# Reading a minibinder's interface with heat shock protein 15

The surface this binder covers on bacterial heat shock protein 15 is a patch of strands, flanked by loops and the start of a helix. It mixes greasy side chains with acidic ones and exposed backbone. The binder, a 90-residue helical miniprotein, lies across it with its second and third helices.

Target sequence: MAQQHNNSEEKVRLDKWLWAARFFKTRSLATDAITGGKVHLDGQRIKPSKAAQIGQILTIRTGFTERTVVITALAAKRGSATIAQQLYQETPESIEQREQQSKQRQVANLSMSRERGTGRPTKKDRRKLQDWKKGD

Starting binder: NRRLRMLKREMKRLLRLARRDPALLEPSYRRLYRIHRELTRFSGEEARRSMRFLRRIVAKFIALLKALARAAANGGSEEYEAAAAVEDDE

Backbone model:
Amino acid sequence: MAQQHNNSEEKVRLDKWLWAARFFKTRSLATDAITGGKVHLDGQRIKPSKAAQIGQILTIRTGFTERTVVITALAAKRGSATIAQQLYQETPESIEQREQQSKQRQVANLSMSRERGTGRPTKKDRRKLQDWKKGD
Amino acid sequence: NRRLRMLKREMKRLLRLARRDPALLEPSYRRLYRIHRELTRFSGEEARRSMRFLRRIVAKFIALLKALARAAANGGSEEYEAAAAVEDDE
Repeated sequence: MAQQHNNSEEKVRLDKWLWAARFFKTRSLATDAITGGKVHLDGQRIKPSKAAQIGQILTIRTGFTERTVVITALAAKRGSATIAQQLYQETPESIEQREQQSKQRQVANLSMSRERGTGRPTKKDRRKLQDWKKGD
Repeated sequence: NRRLRMLKREMKRLLRLARRDPALLEPSYRRLYRIHRELTRFSGEEARRSMRFLRRIVAKFIALLKALARAAANGGSEEYEAAAAVEDDE
């Protein structure tokens, strides 16, 4: 009962962590997303006050996009986008699912990507292997 | 629950494999996400304990991934070997 959870010394709440990691522009939006069921920890709804811990796996829904990420570092302050990207890593399955969904939307648009369709393919193909090679 | 105990053994095995051979780190890490997905289908206290155990294993894998990346940047392997030897602390 009086476990570390109640006496936690590093109290980075998940709503604050989500804001620091730049999933939401404001902490209030992160809190609203959690209470609205847009964020699950290990497949279950959570409270905004739940403590963030390295190794937690979150499913985060923003608009029509859903991402599954693992917390790789904690932060209580919102830094640059580069720093924010170092706080988590999207799972390979999540990346693959988003790529499949993007392809399905292209096909459904019937424009065939080669005919000046939406989604001009830039050289920046997803798959950020460099991020895990650098340890962050 | 027999399935949950089997999954815990698998998580331990994956960590041992990754510690022995960095080439197995990424395949083992991917398998942990399959285990995670399966664990989300269970409920109850034993399932919650299993999920907490998985979180600790994933945290150890994250440390190994970071050590591997540092080793590659520095052209050596000592950072990975040091990280792999820390398993006993949890």

All structures and binding effects here are computed, so however plausible, they remain unmeasured predictions. Each mutant is built on and compared with the best design so far, the incumbent. Substitutions are always in the binder.

## Arg55Lys

What's the likely effect of Arg55Lys?

Result: Likely a large loss in binding.

On helix 3, Arg55 hydrogen-bonds to the target's Gln53 and lies against Gly55 and Gln56. With lysine, no reliable complex emerges. The charge is unchanged, so arginine's reach and flat, hydrogen-bonding tip probably matter.

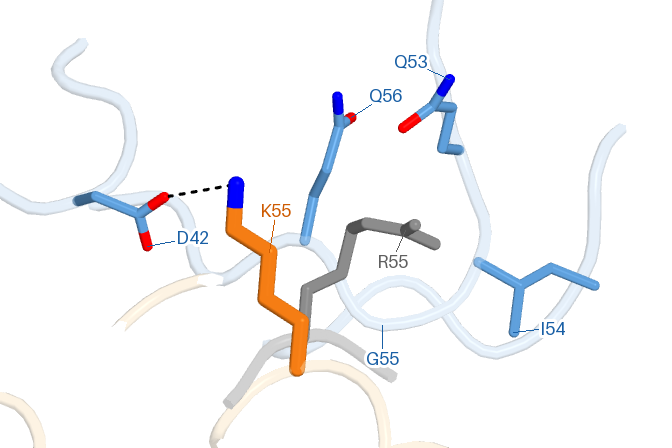
Arg55Lys near the target's Gln53, Gly55 and Gln56, with the old side chain gray, the new one orange and target residues blue. These views use one predicted model apiece and draw its polar contacts as dashes; a bond that most other predictions lack is treated as absent in the text.

## Leu68Trp

True or false: Leu68Trp would boost the binder's affinity for the target.

Result: False; predicted affinity falls sharply.

Leu68, on helix 3, has no lasting hold on the target, yet the mutant's placement becomes uncertain. Contacts don't explain this, though the bulky ring might disturb the binder's own packing.

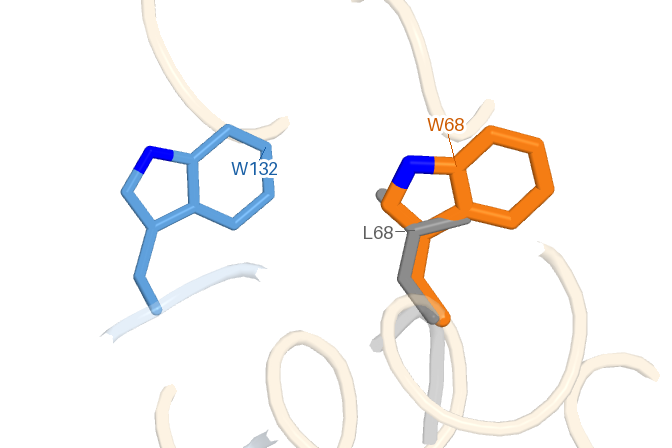
Leu68Trp overlaid on the incumbent's pose, near the target's Trp132.

## Arg37Asn

Suppose Arg37Asn were present. Would this become a poorer binder?

Result: Yes, a much poorer one, by prediction.

Arg37 reaches from helix 2 to form a salt bridge with the target's Glu93. Asparagine is short and neutral, so it cannot replace that charge pair, which may be why no convincing docking remains.

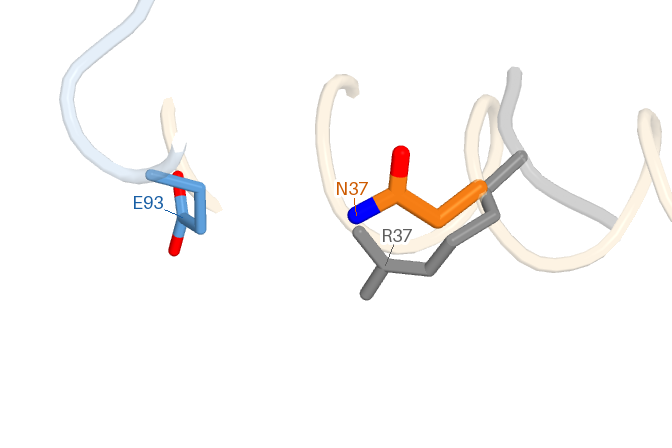
Arg37Asn beside the target's Glu93.

## Arg37Gln + Ala69Ser

Should I expect Arg37Gln + Ala69Ser to leave binding intact, or change it?

Result: Expect a change for the worse.

Glutamine also lacks the charge to pair with the target's Glu93, while serine replaces a helix 3 alanine that only grazes the target's Gly135. The binding mode is unclear. The missing salt bridge is a natural suspect, but the two effects cannot be separated.

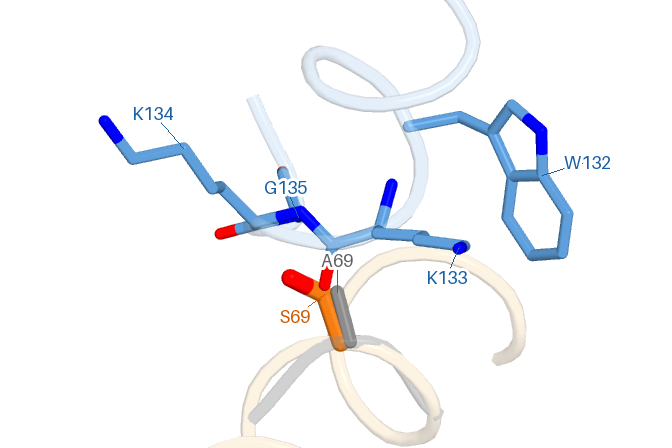
Ala69Ser overlaid on the incumbent's pose, near target residues Trp132 to Gly135.

## Ile62Gln + Ala69Tyr

Does Ile62Gln + Ala69Tyr weaken the interaction?

Result: Yes, the modelled interaction weakens greatly.

Ile62, on helix 3, rests against the target's Thr72. Glutamine makes that spot polar, and tyrosine adds bulk where Ala69 skims the target's Gly135. Either could account for the failure to settle into a clear complex.

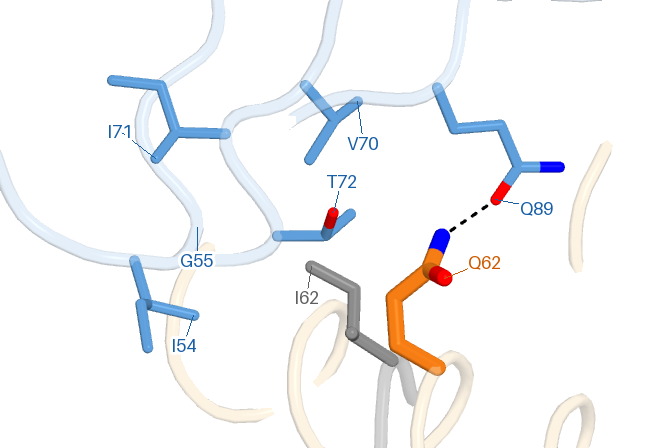
Ile62Gln near the target's Ile54, Val70, Ile71 and Thr72.

## Leu54His

Judge the Leu54His mutant: does binding drop?

Result: No, predicted binding climbs steeply.

The binder's Leu54, on helix 3, makes no consistent target contact, and histidine just brushes the target's Ile57. So light a touch hardly explains the gain, though the site may prefer a side chain with polar groups. This mutant becomes the incumbent.

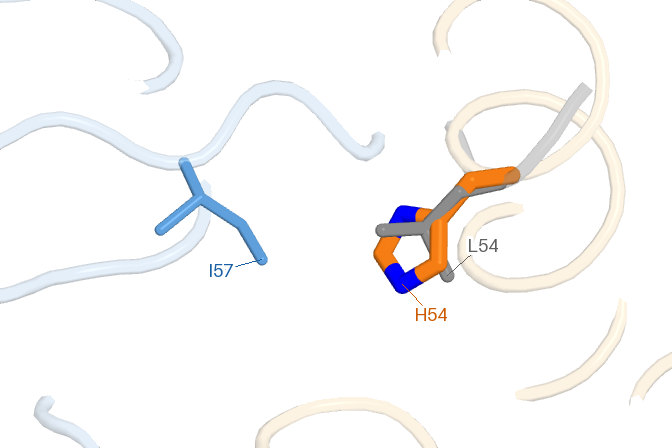
Leu54His beside the target's Ile57.

## Lys66Gly

What's the likely effect of Lys66Gly?

Result: Likely a loss in binding.

Lys66, on helix 3, hydrogen-bonds to the backbone of the target's Thr72. Glycine has no side chain to do so, and the binder's Ile62 also loses its contact with the target's Ile54. The lysine may help hold this stretch of helix against the surface.

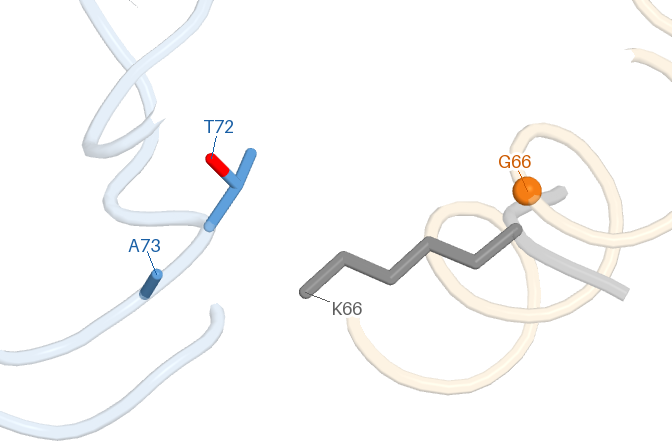
Lys66Gly near the target's Thr72 and Ala73.

## Arg41Lys

True or false: Arg41Lys would raise affinity.

Result: False; computed affinity stays about level.

Neither side chain engages the target steadily from this helix 2 position. The same swap is costly at binder position 55, so how conservative a substitution is depends on the residue's job. The incumbent keeps Arg41.

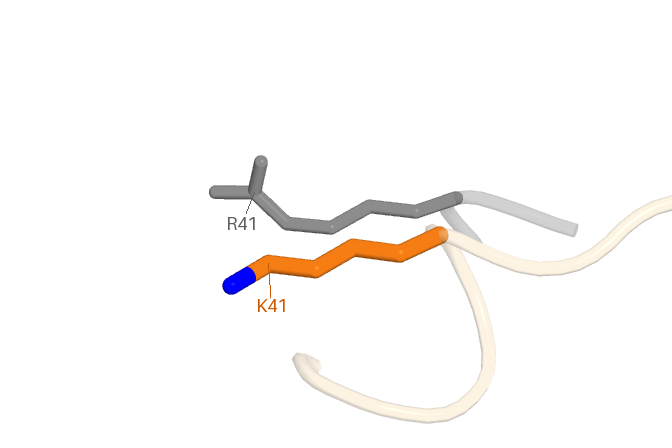
Arg41Lys, with no target residue close enough to draw.

## Lys66Val

Suppose Lys66Val were present. Would binding be poorer?

Result: Yes, it is predicted to be far poorer.

Like glycine, valine offers no side-chain hydrogen bond to the backbone of the target's Thr72, and this time the complex is poorly defined. Both results suggest a need for a long hydrogen-bond donor, though contacts don't show why valine fares worse.

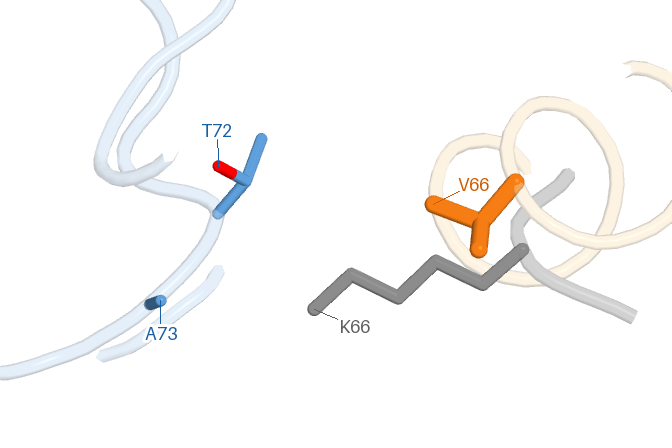
Lys66Val near the target's Thr72 and Ala73.

## Arg37His + Ile62Asn

Should I expect Arg37His + Ile62Asn to preserve binding, or change it?

Result: Expect it to become much worse.

Histidine, shorter and mostly neutral, is a poor stand-in for arginine opposite the target's Glu93. Asparagine replaces the greasy side chain touching the target's Ile54 and Thr72. No trustworthy arrangement results, and this mutant cannot apportion the blame.

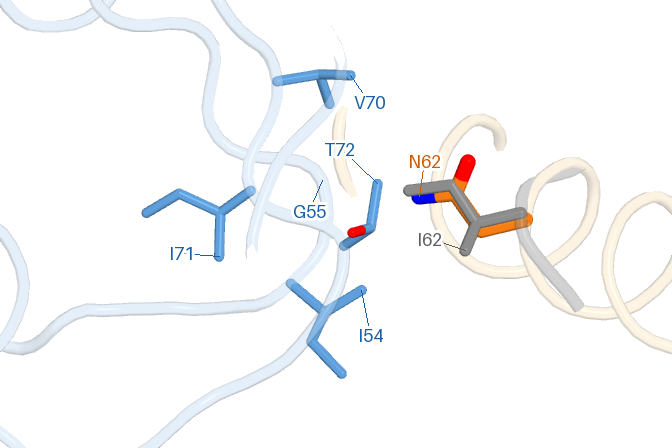
Ile62Asn overlaid on the incumbent's pose, near the target's Ile54 and Thr72.

## His36Ile

Does His36Ile weaken the interaction?

Result: Yes, severely, according to the prediction.

From helix 2, His36 hydrogen-bonds to the target's Asp42 and presses against both Asp42 and Ile57. With isoleucine, the docking is unresolved. A branched hydrocarbon probably fits this half-acidic, half-greasy site less well than a flat, polar ring.

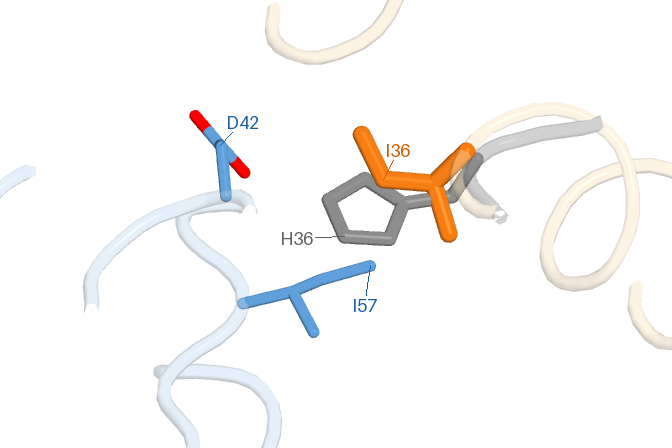
His36Ile overlaid on the incumbent's pose, near the target's Asp42 and Ile57.

## Ala59Tyr

Judge the Ala59Tyr mutant: does binding drop?

Result: Yes, predicted binding drops a long way.

Ala59, on helix 3, sits against the target's Ile54. Tyrosine keeps that contact, but the binder's Arg55, one turn away, stops packing against the target's Gln53. The ring seems to crowd a spot suited to a methyl group.

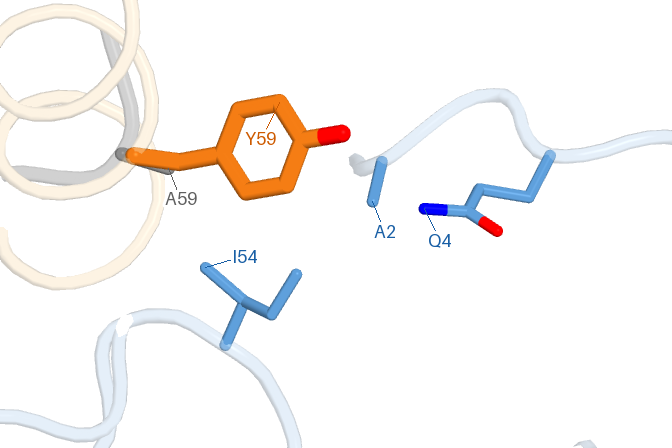
Ala59Tyr near the target's Ala2, Gln4 and Ile54.

## Arg34Asn

What's the likely effect of Arg34Asn?

Result: Likely no real change.

Arg34 is one turn from Arg37 on helix 2, but it has no persistent target partner, and neither does asparagine. A positive charge seems to count mainly where it is actually paired. The substitution is not kept.

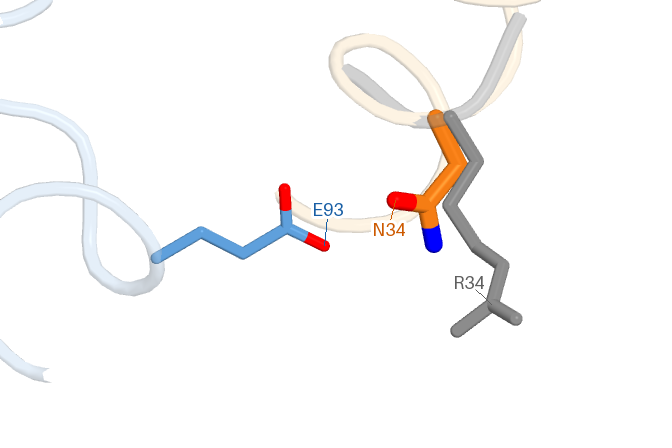
Arg34Asn with the target's Glu93 nearby.

## Leu65Gln

True or false: Leu65Gln would boost affinity.

Result: True, predicted affinity goes up.

Leu65, on helix 3, touches the target's Trp132 in the starting design but has no stable contact in the incumbent. Glutamine lightly meets the target's Gln89, and an amide is plausibly a better neighbor for another amide. This mutant is the new incumbent.

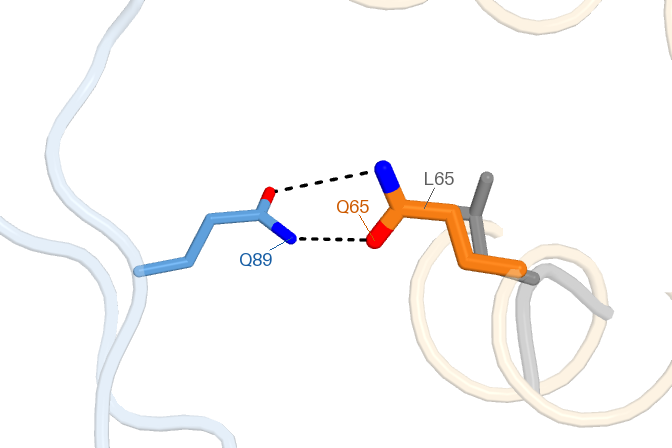
Leu65Gln beside the target's Gln89.

## Thr40Asp + Arg55Glu

Suppose Thr40Asp + Arg55Glu were present. Would this be a poorer binder?

Result: Yes, it is expected to be much poorer.

Thr40, on helix 2, lies against the target's Asp42, so aspartate would bring like charges together. Glutamate replaces the arginine spanning the target's Gln53, Gly55 and Gln56. The mutant finds no dependable position, and either substitution could be responsible.

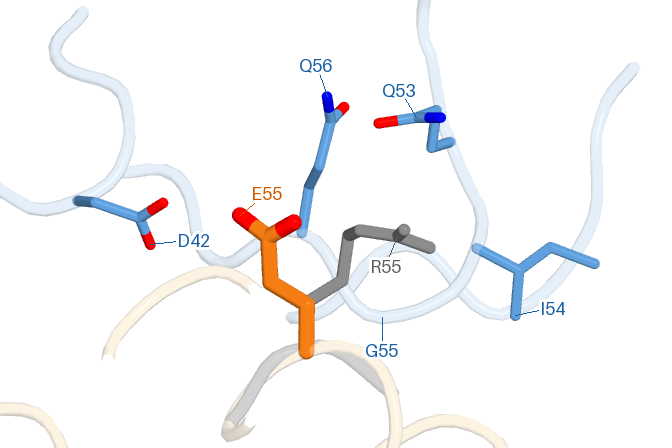
Arg55Glu overlaid on the incumbent's pose, near the target's Asp42, Gln53, Gly55 and Gln56.

## Tyr29Met + His54Arg

Should I expect Tyr29Met + His54Arg to leave binding intact, or change it?

Result: Expect a change for the better.

Where histidine only brushes the target's Ile57, Arg54 packs against it, forms a salt bridge with Asp42 and hydrogen-bonds to the backbone of Gly55. On helix 2, Met29 gives up tyrosine's faint contacts with the target's Val70 and Gln89. The binder's Thr40 gains contact with the target's Gly43, while His36 loses its hydrogen bond to Asp42.

Arginine's new contacts offer an appealing explanation, but neither substitution is tested alone. Both pass into the new incumbent.

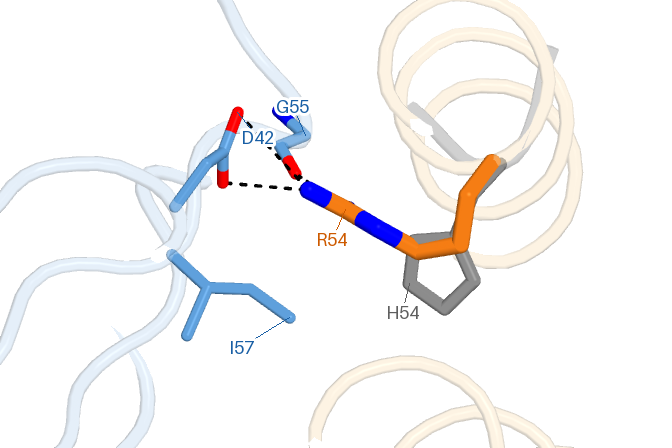
His54Arg among the target's Asp42, Gly55 and Ile57.

## His36Val

Does His36Val weaken the interaction?

Result: Yes, the computed interaction is far weaker.

His36 now has no hydrogen bond to the target's Asp42 but still nestles against it and Ile57. Valine, like isoleucine, leaves the complex in doubt. This suggests that the ring's shape or polarity matters beyond that bond.

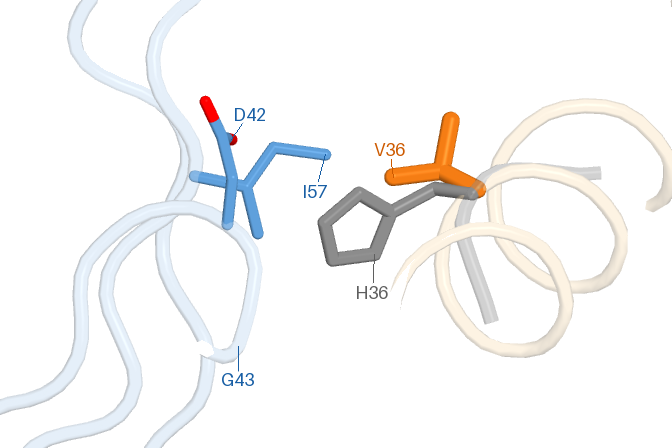
His36Val near the target's Asp42, Gly43 and Ile57.

## Tyr33Lys

Judge the Tyr33Lys mutant: does binding drop?

Result: Yes, modelled binding plunges.

Tyr33 extends from helix 2 onto a largely nonpolar patch formed by the target's Ile57, Val70, Thr91 and Pro92. With lysine, no credible binding mode appears. A thin, charged chain presumably cannot cover this patch as a broad ring does.

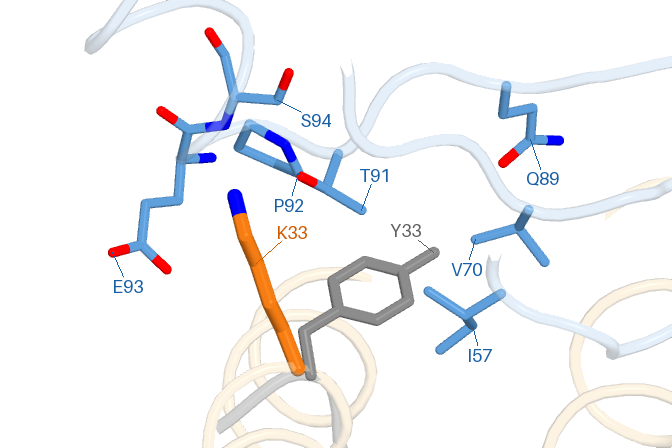
Tyr33Lys overlaid on the incumbent's pose, near the target's Ile57, Val70, Thr91 and Pro92.

## Ile62Asn

What's the likely effect of Ile62Asn alone?

Result: Likely a large loss in binding.

Ile62 fits against the target's Ile54 and Thr72, and asparagine leaves the binder's location uncertain. Here the substitution is damaging without Arg37His. Along with the mutant containing Ile62Gln, this points to a need for hydrophobic packing.

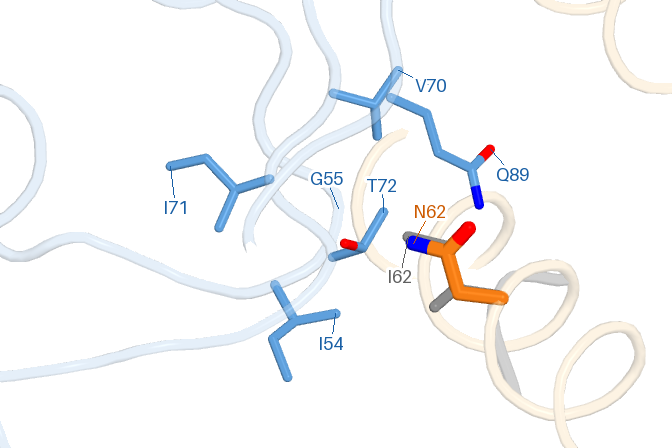
Ile62Asn near the target's Ile54, Val70, Ile71 and Thr72.

## The best design

The last incumbent carries Tyr29Met + Leu54Arg + Leu65Gln, with position 54 having passed through histidine. It is predicted to bind far better than the starting design. In its confidently modelled interface, Gln65 hydrogen-bonds to the target's Gln89.

Final binder: NRRLRMLKREMKRLLRLARRDPALLEPSMRRLYRIHRELTRFSGEEARRSMRFRRRIVAKFIALQKALARAAANGGSEEYEAAAAVEDDE

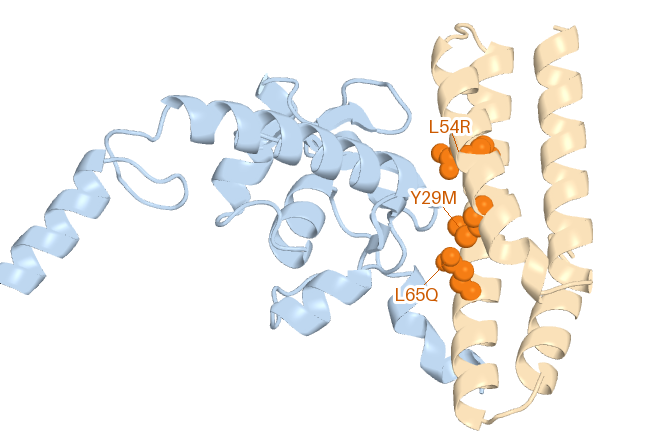
The final complex, with the target pale blue, the binder pale orange and side chains that differ from the start as orange spheres.

## What this target wants from a binder

On helix 2, the predictions favor an aromatic ring at binder position 33 to cover the patch around the target's Ile57 and Pro92. They also favor histidine at 36, against Asp42 and Ile57, and arginine at 37, paired with Glu93.

On helix 3, they favor arginine at 55 along the target's Gln53 and Gln56, a small residue at 59 and a hydrophobic one at 62 against the target's Ile54, and lysine at 66 to reach the Thr72 backbone. Polar side chains do better than leucine at 54 and 65. Glutamine at 65 meets the target's Gln89, and arginine at 54 pairs with Asp42, though its benefit is seen only alongside Met29.

Binder positions 34 and 41 tolerate the swaps tried. Elsewhere, the predictions argue against big rings at 59 or 68, branched hydrocarbons at 36 or 66, amides at 62, loss of the charge at 37, and lysine in place of Tyr33 or Arg55.